Nanobody design against the ribonuclease VapC

Target, VapC from the Terrabacteria group: MTPLHEALRGIQSLALDSAPVIYFVEANPRYDAVVTEVFRQFVEGTIRGLTSVVTLTEVLVVPMRIGDSFLARAYRELLLNSTDFATVPVTSEIAIRAAELCARYGLRTPDALQIATALAHRCDAFLTNDARLKQVDAVRVLVLDDLAEEVSGD

Starting nanobody: QVQLQESGGGLVQAGGSLRLSCAASGNTRRIVLMGWYRQAPGKERELVASIGTRGSTDYADSVKGRFTISRDNAKNTVYLQMNSLKPEDTAVYYCAAADVLSVLLKGSGPEAYNYWGQGTQVTVSS

This is the structural model for those sequences.
């Protein structure tokens, strides 16, 4: 386990896949302390945060299927209307780079699109909870399960 | 799911001092900004002082040099030390807090504060 503050040292820009966004919006008991500190740094301006528009699709499927309009609205507001966290489109250049990542590392297309987005925007790191993505050496991959944030009672 | 409880209000003579406290409970790890607002009868609610989680402070011009905001992170409590009180300081004082999501959506102005206390009366007599 690496202290979050140490893992983020020198990082000025961070791309997120869907899992950290879900854990933040839904306040996941296991990851909430870490992801809340990440988003706090976005609002304080110490780290520029972004994600692919692919995240928008991925986080809305379940709320839409079960009719949870409050949760769907929460995701739309965060991803579309935040001043300090950007959701960026998939361009043709990103799509081509994602194809190269799929070919090289055997990634699923959504994962490759997320990492290609981080590369296209020159992010210092990519935050995920899929440890298999650590195989990608084109970008620094941070895995939530490897990270710790100071909590009461430790 | 954050609850705010004010204490310390009351009646005081002009020139005197009071200390307001605001204890936060519930899921407070998401709070990024806390502050004090006040509302006198017939007037709009106005910022008195705010403090961020890293200790940055902001004050209304009318209270600078007389009021000090501070926080005790271990107790999740914010204090407003009010010195050199004037009759013009008479108001209901509200504790307020803003969480990270609200600041992401609305900025750090008054519209971002999504948790409010019930208020405590401060009355400054001449």

The site is mostly helical. Target F24, F39, V43 and L78 form a hydrophobic patch, bordered by charged D32, R40, E44 and E77 and by the S82–F85 loop. The starting nanobody covers the patch with CDR3, while CDR1 reaches target D32 and R40 and CDR2 meets target E44. Numbering is sequential along each chain, with no antibody scheme, and edits always refer to the binder. All structures and effects here are computed, not measured: each outcome reflects how a predicted interface is rated.

1. G52L in CDR2 and S108R in CDR3 raise predicted affinity over the start. Neither original residue holds a steady contact. L52 now packs against target E44, and R108 is long enough to hydrogen-bond to the target V43 backbone. Binder T53 and R54 gain backbone hydrogen bonds with E44, though binder R30 and L104 lose bonds to target F24 and T83, respectively. This mutant becomes the current lead.

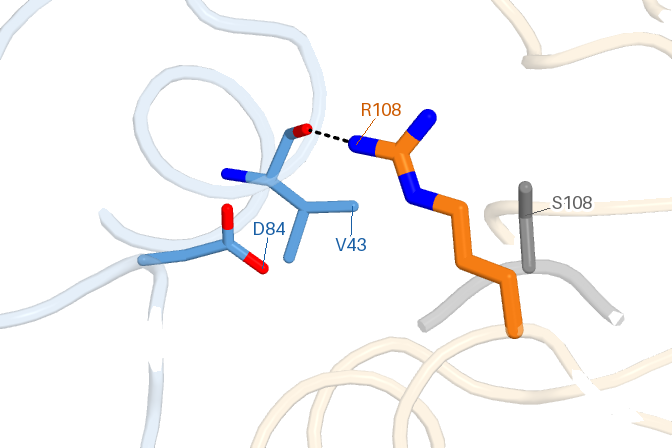
S108R beside target V43 and D84, with the old side chain gray, the new one orange and target residues blue. Throughout, dashed lines are the polar contacts of just the one model drawn; the description keeps to bonds found in a majority of the models.

2. With R29S in CDR1 and T53S in CDR2, predicted affinity holds level. S29 gives up packing on target A33 but keeps the backbone hydrogen bond to target R40, and S53 bonds to target E44 as threonine does. What matters here may be the backbone at 29 and the hydroxyl at 53. The current lead stays.

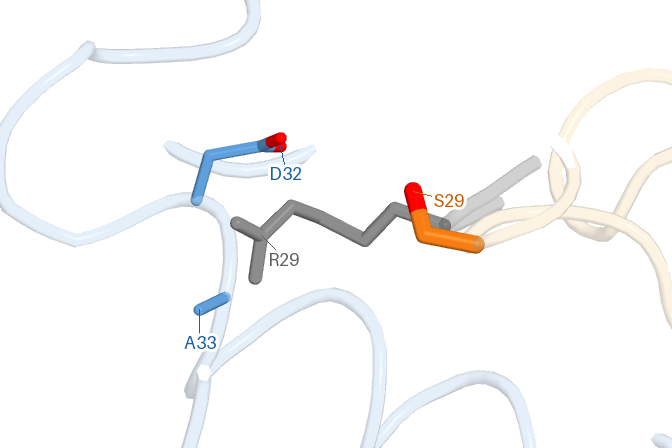
R29S with target D32 and A33.

3. V100P and L101G, both in CDR3, make predicted affinity fall sharply. In the current lead, V100 rests on target F24, F39 and R40, and L101 on F24. The mutant cannot be placed reliably on the target. Proline constrains the backbone and glycine removes a side chain, so the pair probably upsets both loop shape and hydrophobic packing.

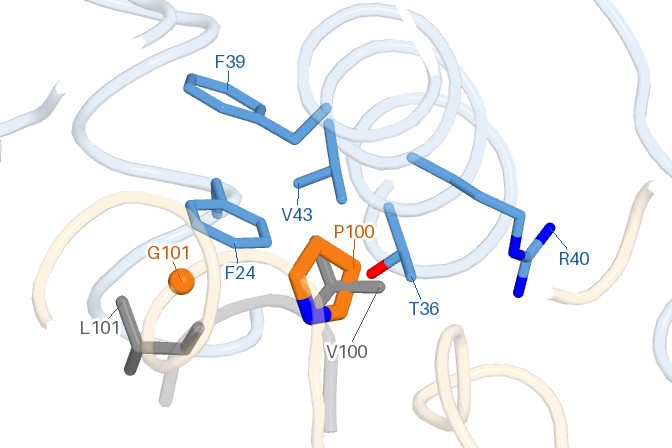
V100P and L101G with target F24, T36, F39, R40 and V43.

4. Combining R30L in CDR1 with R108L brings a large fall in predicted affinity. R30 forms a salt bridge with target D32 and a hydrogen bond with target T36, whereas L30 only grazes T36 and R40. L108 loses the bond to the target V43 backbone, and binder L52 leaves target E44. Leucine cannot supply either arginine's polar contacts, a likely cause.

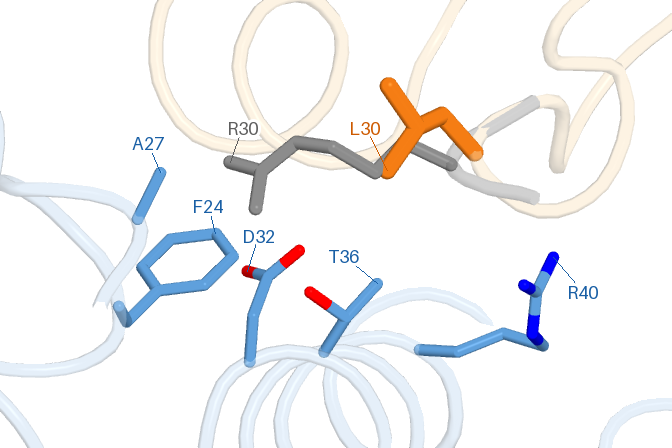
R30L with target F24, D32, T36 and R40.

5. For V32I, R54T, L101N and R108K, spread over all three CDRs, predicted affinity falls steeply. I32 still packs on target R40 and V43 but no longer on E44. T54 loses the salt bridges to target E37 and E44, polar N101 hardly reaches target F24, and K108 keeps its charge but not the bond to V43. The cost cannot be assigned to any one edit.

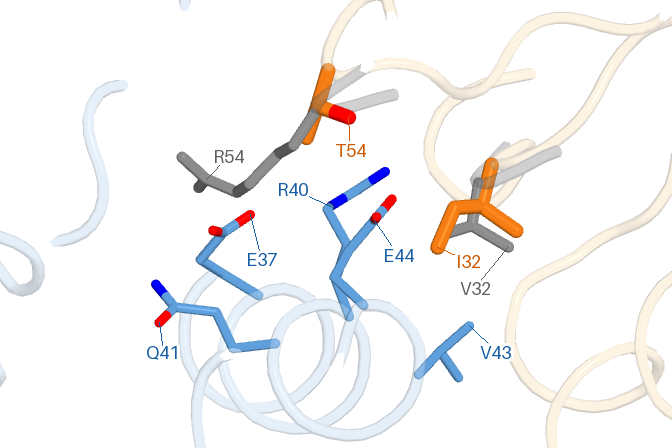
V32I and R54T with target E37, R40, V43 and E44.

6. The next mutant carries R30Y, T53F, V100Q and L104F, and predicted affinity falls far below the current lead. The model finds no dependable binding arrangement, so new contacts cannot be read. The edits remove the charge facing target D32 and the hydroxyl facing target E44. They also bring a polar amide and a bulkier ring to the hydrophobic patch, and any of these could contribute.

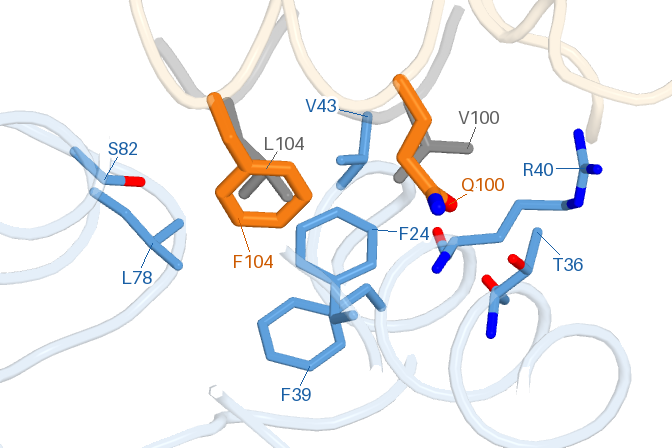
L104F and V100Q with target F24, F39, V43 and L78.

7. R108T alone makes predicted affinity fall. Threonine loses the hydrogen bond to the target V43 backbone and finds no lasting contact, and new contacts from binder R30 and L104 do not compensate. This isolates a contribution from R108. Given the leucine and lysine contacts, it probably depends on arginine's reach and hydrogen-bonding head group together.

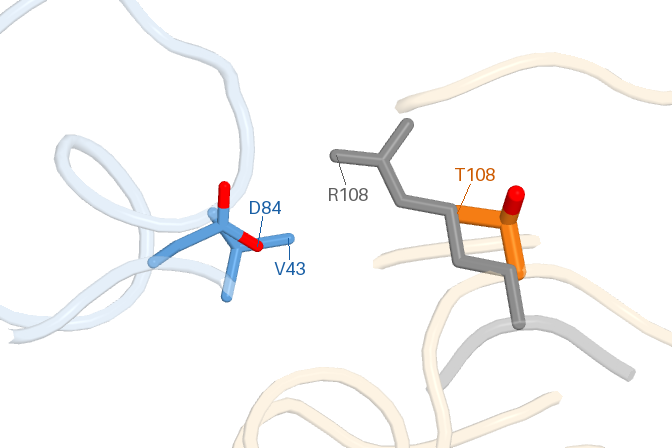
R108T with target V43 and D84.

8. Predicted affinity falls with L52I and R54S in CDR2. I52 packs on target E44 as leucine does. S54 keeps its packing and backbone bond there but loses the salt bridges to target E37 and E44, and binder T53 loses its backbone bond to E44. Removing a positive charge beside these acids is a plausible cause, though L52I may share in it.

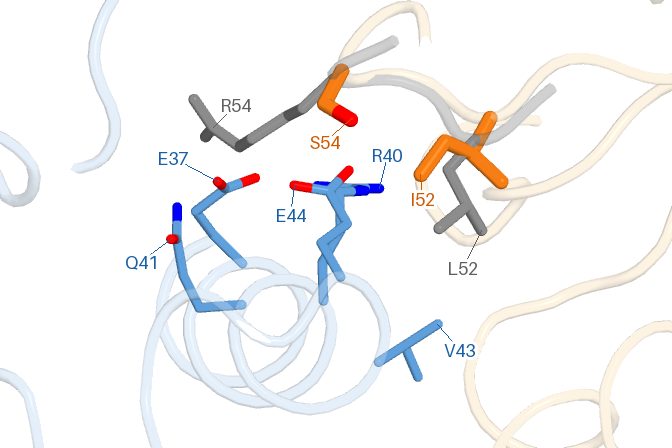
R54S and L52I with target E37, R40 and E44.

9. T53S with L104F leaves predicted affinity about unchanged. S53 retains a hydrogen bond to target E44. In CDR3, F104 covers the same hydrophobic patch as leucine and extends to target F42, D84 and F85, but loses the backbone bond to target S82, while binder L105 lifts off target E77 and L78. The ring fits, with its gains apparently offset. Neither edit is kept.

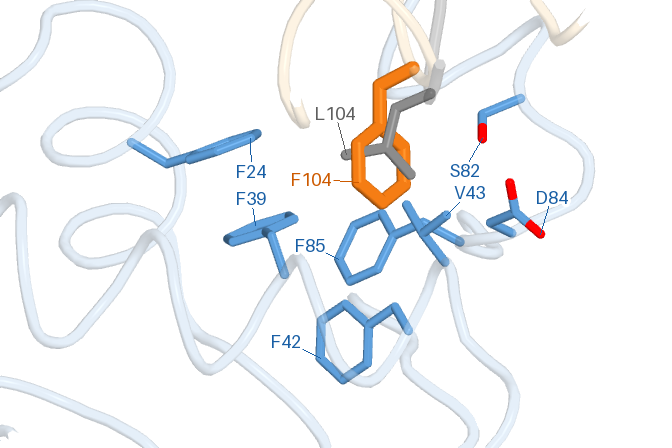
L104F with target F24, F39, F42, V43 and F85.

10. With L105I in CDR3, predicted affinity rises. Isoleucine keeps the packing on target E77 and L78 and adds A74. Binder R30 also regains its bond to the target F24 backbone, and binder L104 packs on target D84. Branching closer to the backbone may suit this helix face better. This mutant is now the current lead.

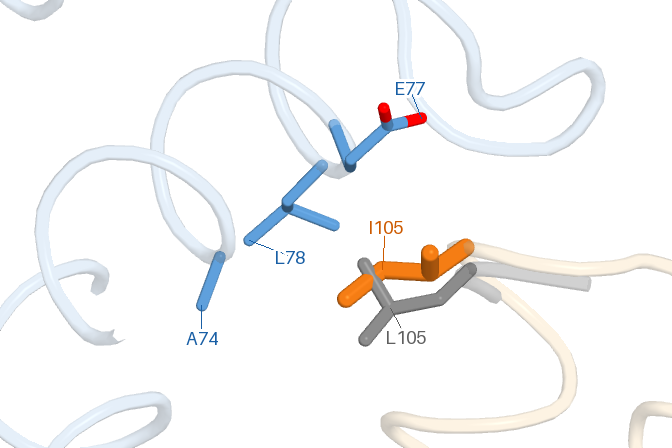
L105I with target A74, E77 and L78.

11. V32D in CDR1 and P110E in CDR3 produce no clear change in predicted affinity. Binder D32 trades valine's packing on target V43 for a salt bridge with target R40, but sits close to the like charge of target E44, so attraction and repulsion may cancel. Position 110 has no stable contact before or after. The current lead stays.

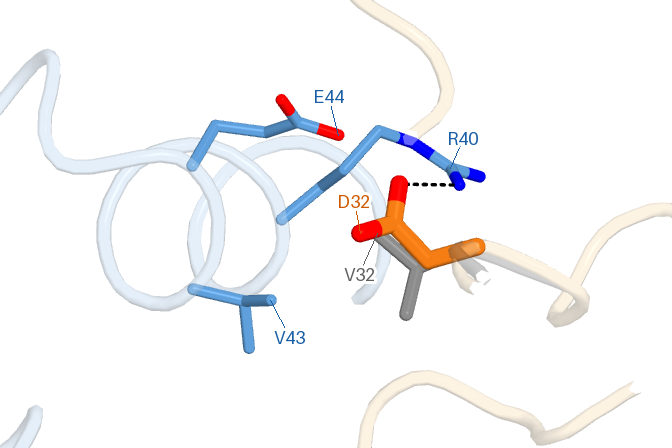
V32D with target R40, V43 and E44.

12. Together, R29S, L101I, V103L and I105L cause a steep fall in predicted affinity. S29 loses target A33, and L105 loses target A74 and L78. I101 and L103 still meet target F24 and V43, respectively, but binder V100 slips off target R40 and L104 shifts its backbone bonding from target S82 to T83. Undoing L105I probably explains part of the fall, and the other CDR3 swaps may alter how the loop sits.

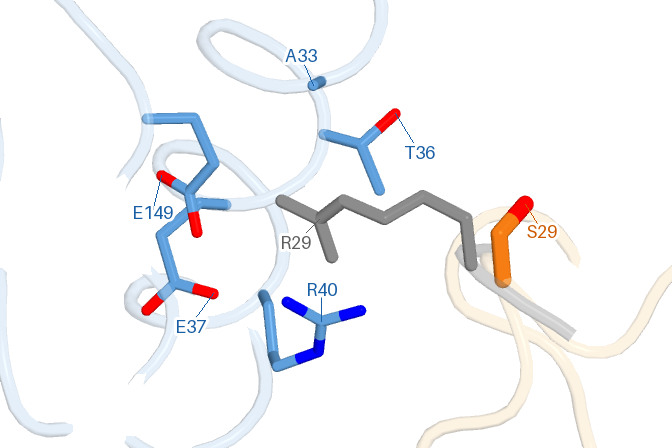
R29S with target A33, T36 and R40.

13. Under S56R in CDR2, predicted affinity is essentially flat. Serine has no regular partner on the target, and arginine only brushes target V43 and E44. It forms no salt bridge, which may be why the added charge brings little. The edit is not adopted here.

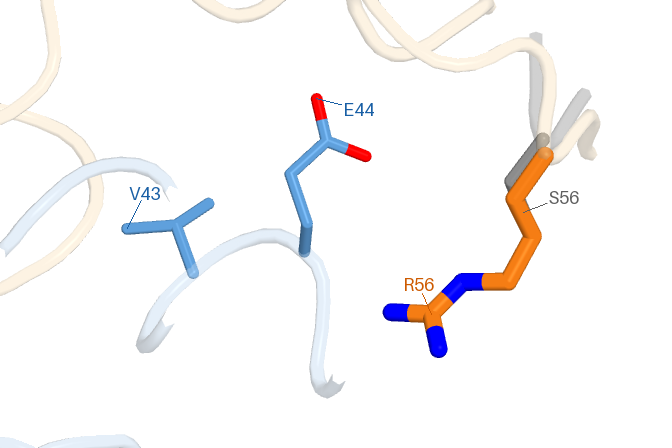
S56R with target V43 and E44.

14. R30T and V103P send predicted affinity into a sharp fall. T30 keeps only packing on target T36, losing the salt bridge to target D32 and the hydrogen bonds to T36 and the F24 backbone. In CDR3, P103 has little of valine's contact with target V43. Both losses are plausible causes, and this mutant does not separate them.

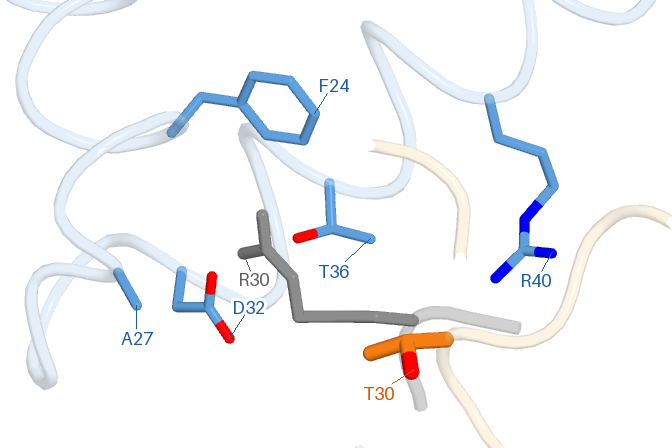
R30T with target F24, D32 and T36.

15. When V32D, S56R, D58N and P110E come together, predicted affinity rises. Binder D32 again pairs with target R40 close to E44, R56 skims target V43 and E44, and positions 58 and 110 stay out of steady contact. The contacts do not explain the gain, since the other edits are neutral in mutants 11 and 13. D58N removes a negative charge from CDR2, which faces acidic residues, but it is never tested alone. All four edits enter the current lead.

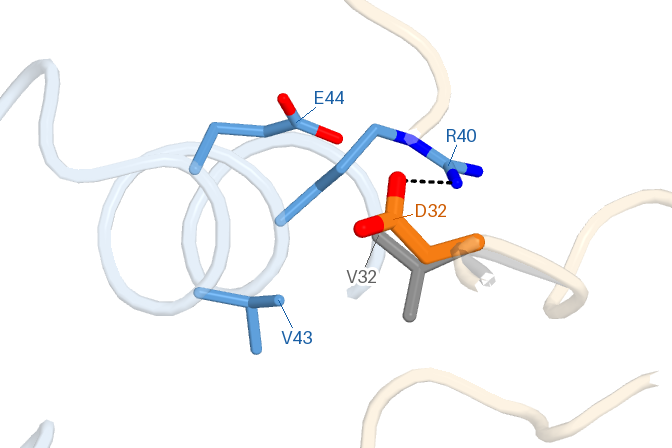
V32D with target R40, V43 and E44.

16. The reversion I105L makes predicted affinity fall. Both residues pack on target E77 and L78 in this background, so direct contacts do not account for the difference. Binder R108, however, loses a salt bridge to target D84 that the current lead has. Isoleucine may therefore help by positioning the rest of CDR3, and it stays.

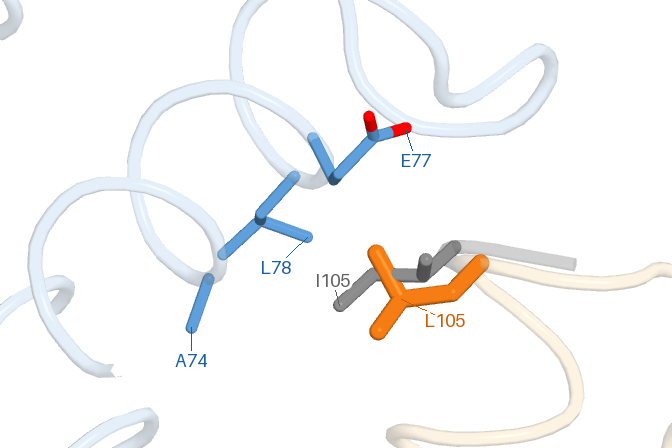
I105L with target A74, E77 and L78.

17. With R29S, D32V, V103L and R108G, the fall in predicted affinity is large. S29 loses a salt bridge to target D32 and packing on A33. V32 exchanges the salt bridge to target R40 for packing on V43, which L103 also still touches. G108 loses both the V43 hydrogen bond and the bridge to target D84, in keeping with the cost seen in mutant 7. New salt bridges from binder R54 to target E37 and E44 do not make up the difference.

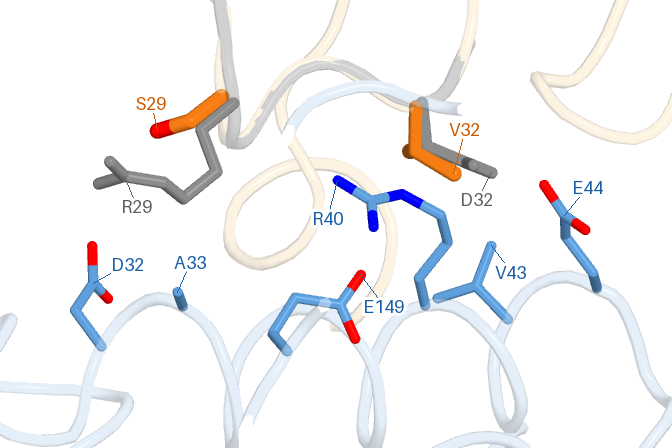
R29S and D32V with target D32, A33, R40 and V43.

Mutant 15 is the best design overall, carrying V32D, G52L, S56R, D58N, L105I, S108R and P110E. Its predicted affinity is far above the start, and its interface is modelled with confidence.

Final sequence: QVQLQESGGGLVQAGGSLRLSCAASGNTRRIDLMGWYRQAPGKERELVASILTRGRTNYADSVKGRFTISRDNAKNTVYLQMNSLKPEDTAVYYCAAADVLSVLIKGRGEEAYNYWGQGTQVTVSS

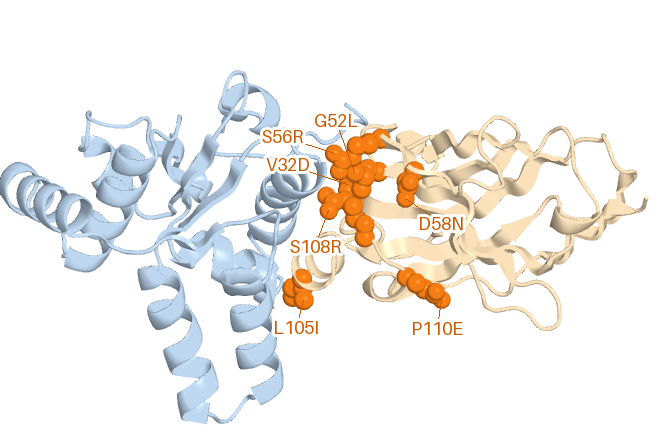
The final complex, with the target pale blue, the binder pale orange and side chains that differ from the start as orange spheres.

The predictions favor a hydrophobic CDR3 surrounded by long polar side chains. Binder V100, L101, V103 and L104 cover target F24, F39, V43 and L78, with room for phenylalanine at 104. The best-isolated preferences are isoleucine over leucine at 105, against target E77 and L78, and arginine at 108, reaching the target V43 backbone and D84. Binder R30 suits target D32 and T36, while L52, a small hydroxyl residue at 53 and R54 suit target E44. Binder 29 appears more tolerant, and the edits at 32, 56, 58 and 110 are supported only as a set.

The predictions argue against replacing the arginines at 30, 54 and 108, and against proline, glycine or polar residues at 100, 101 and 103, although most of that evidence comes from combined edits. Even conservative CDR3 swaps need checking, since leucine and isoleucine at 105 differ in predicted affinity while touching nearly the same surface.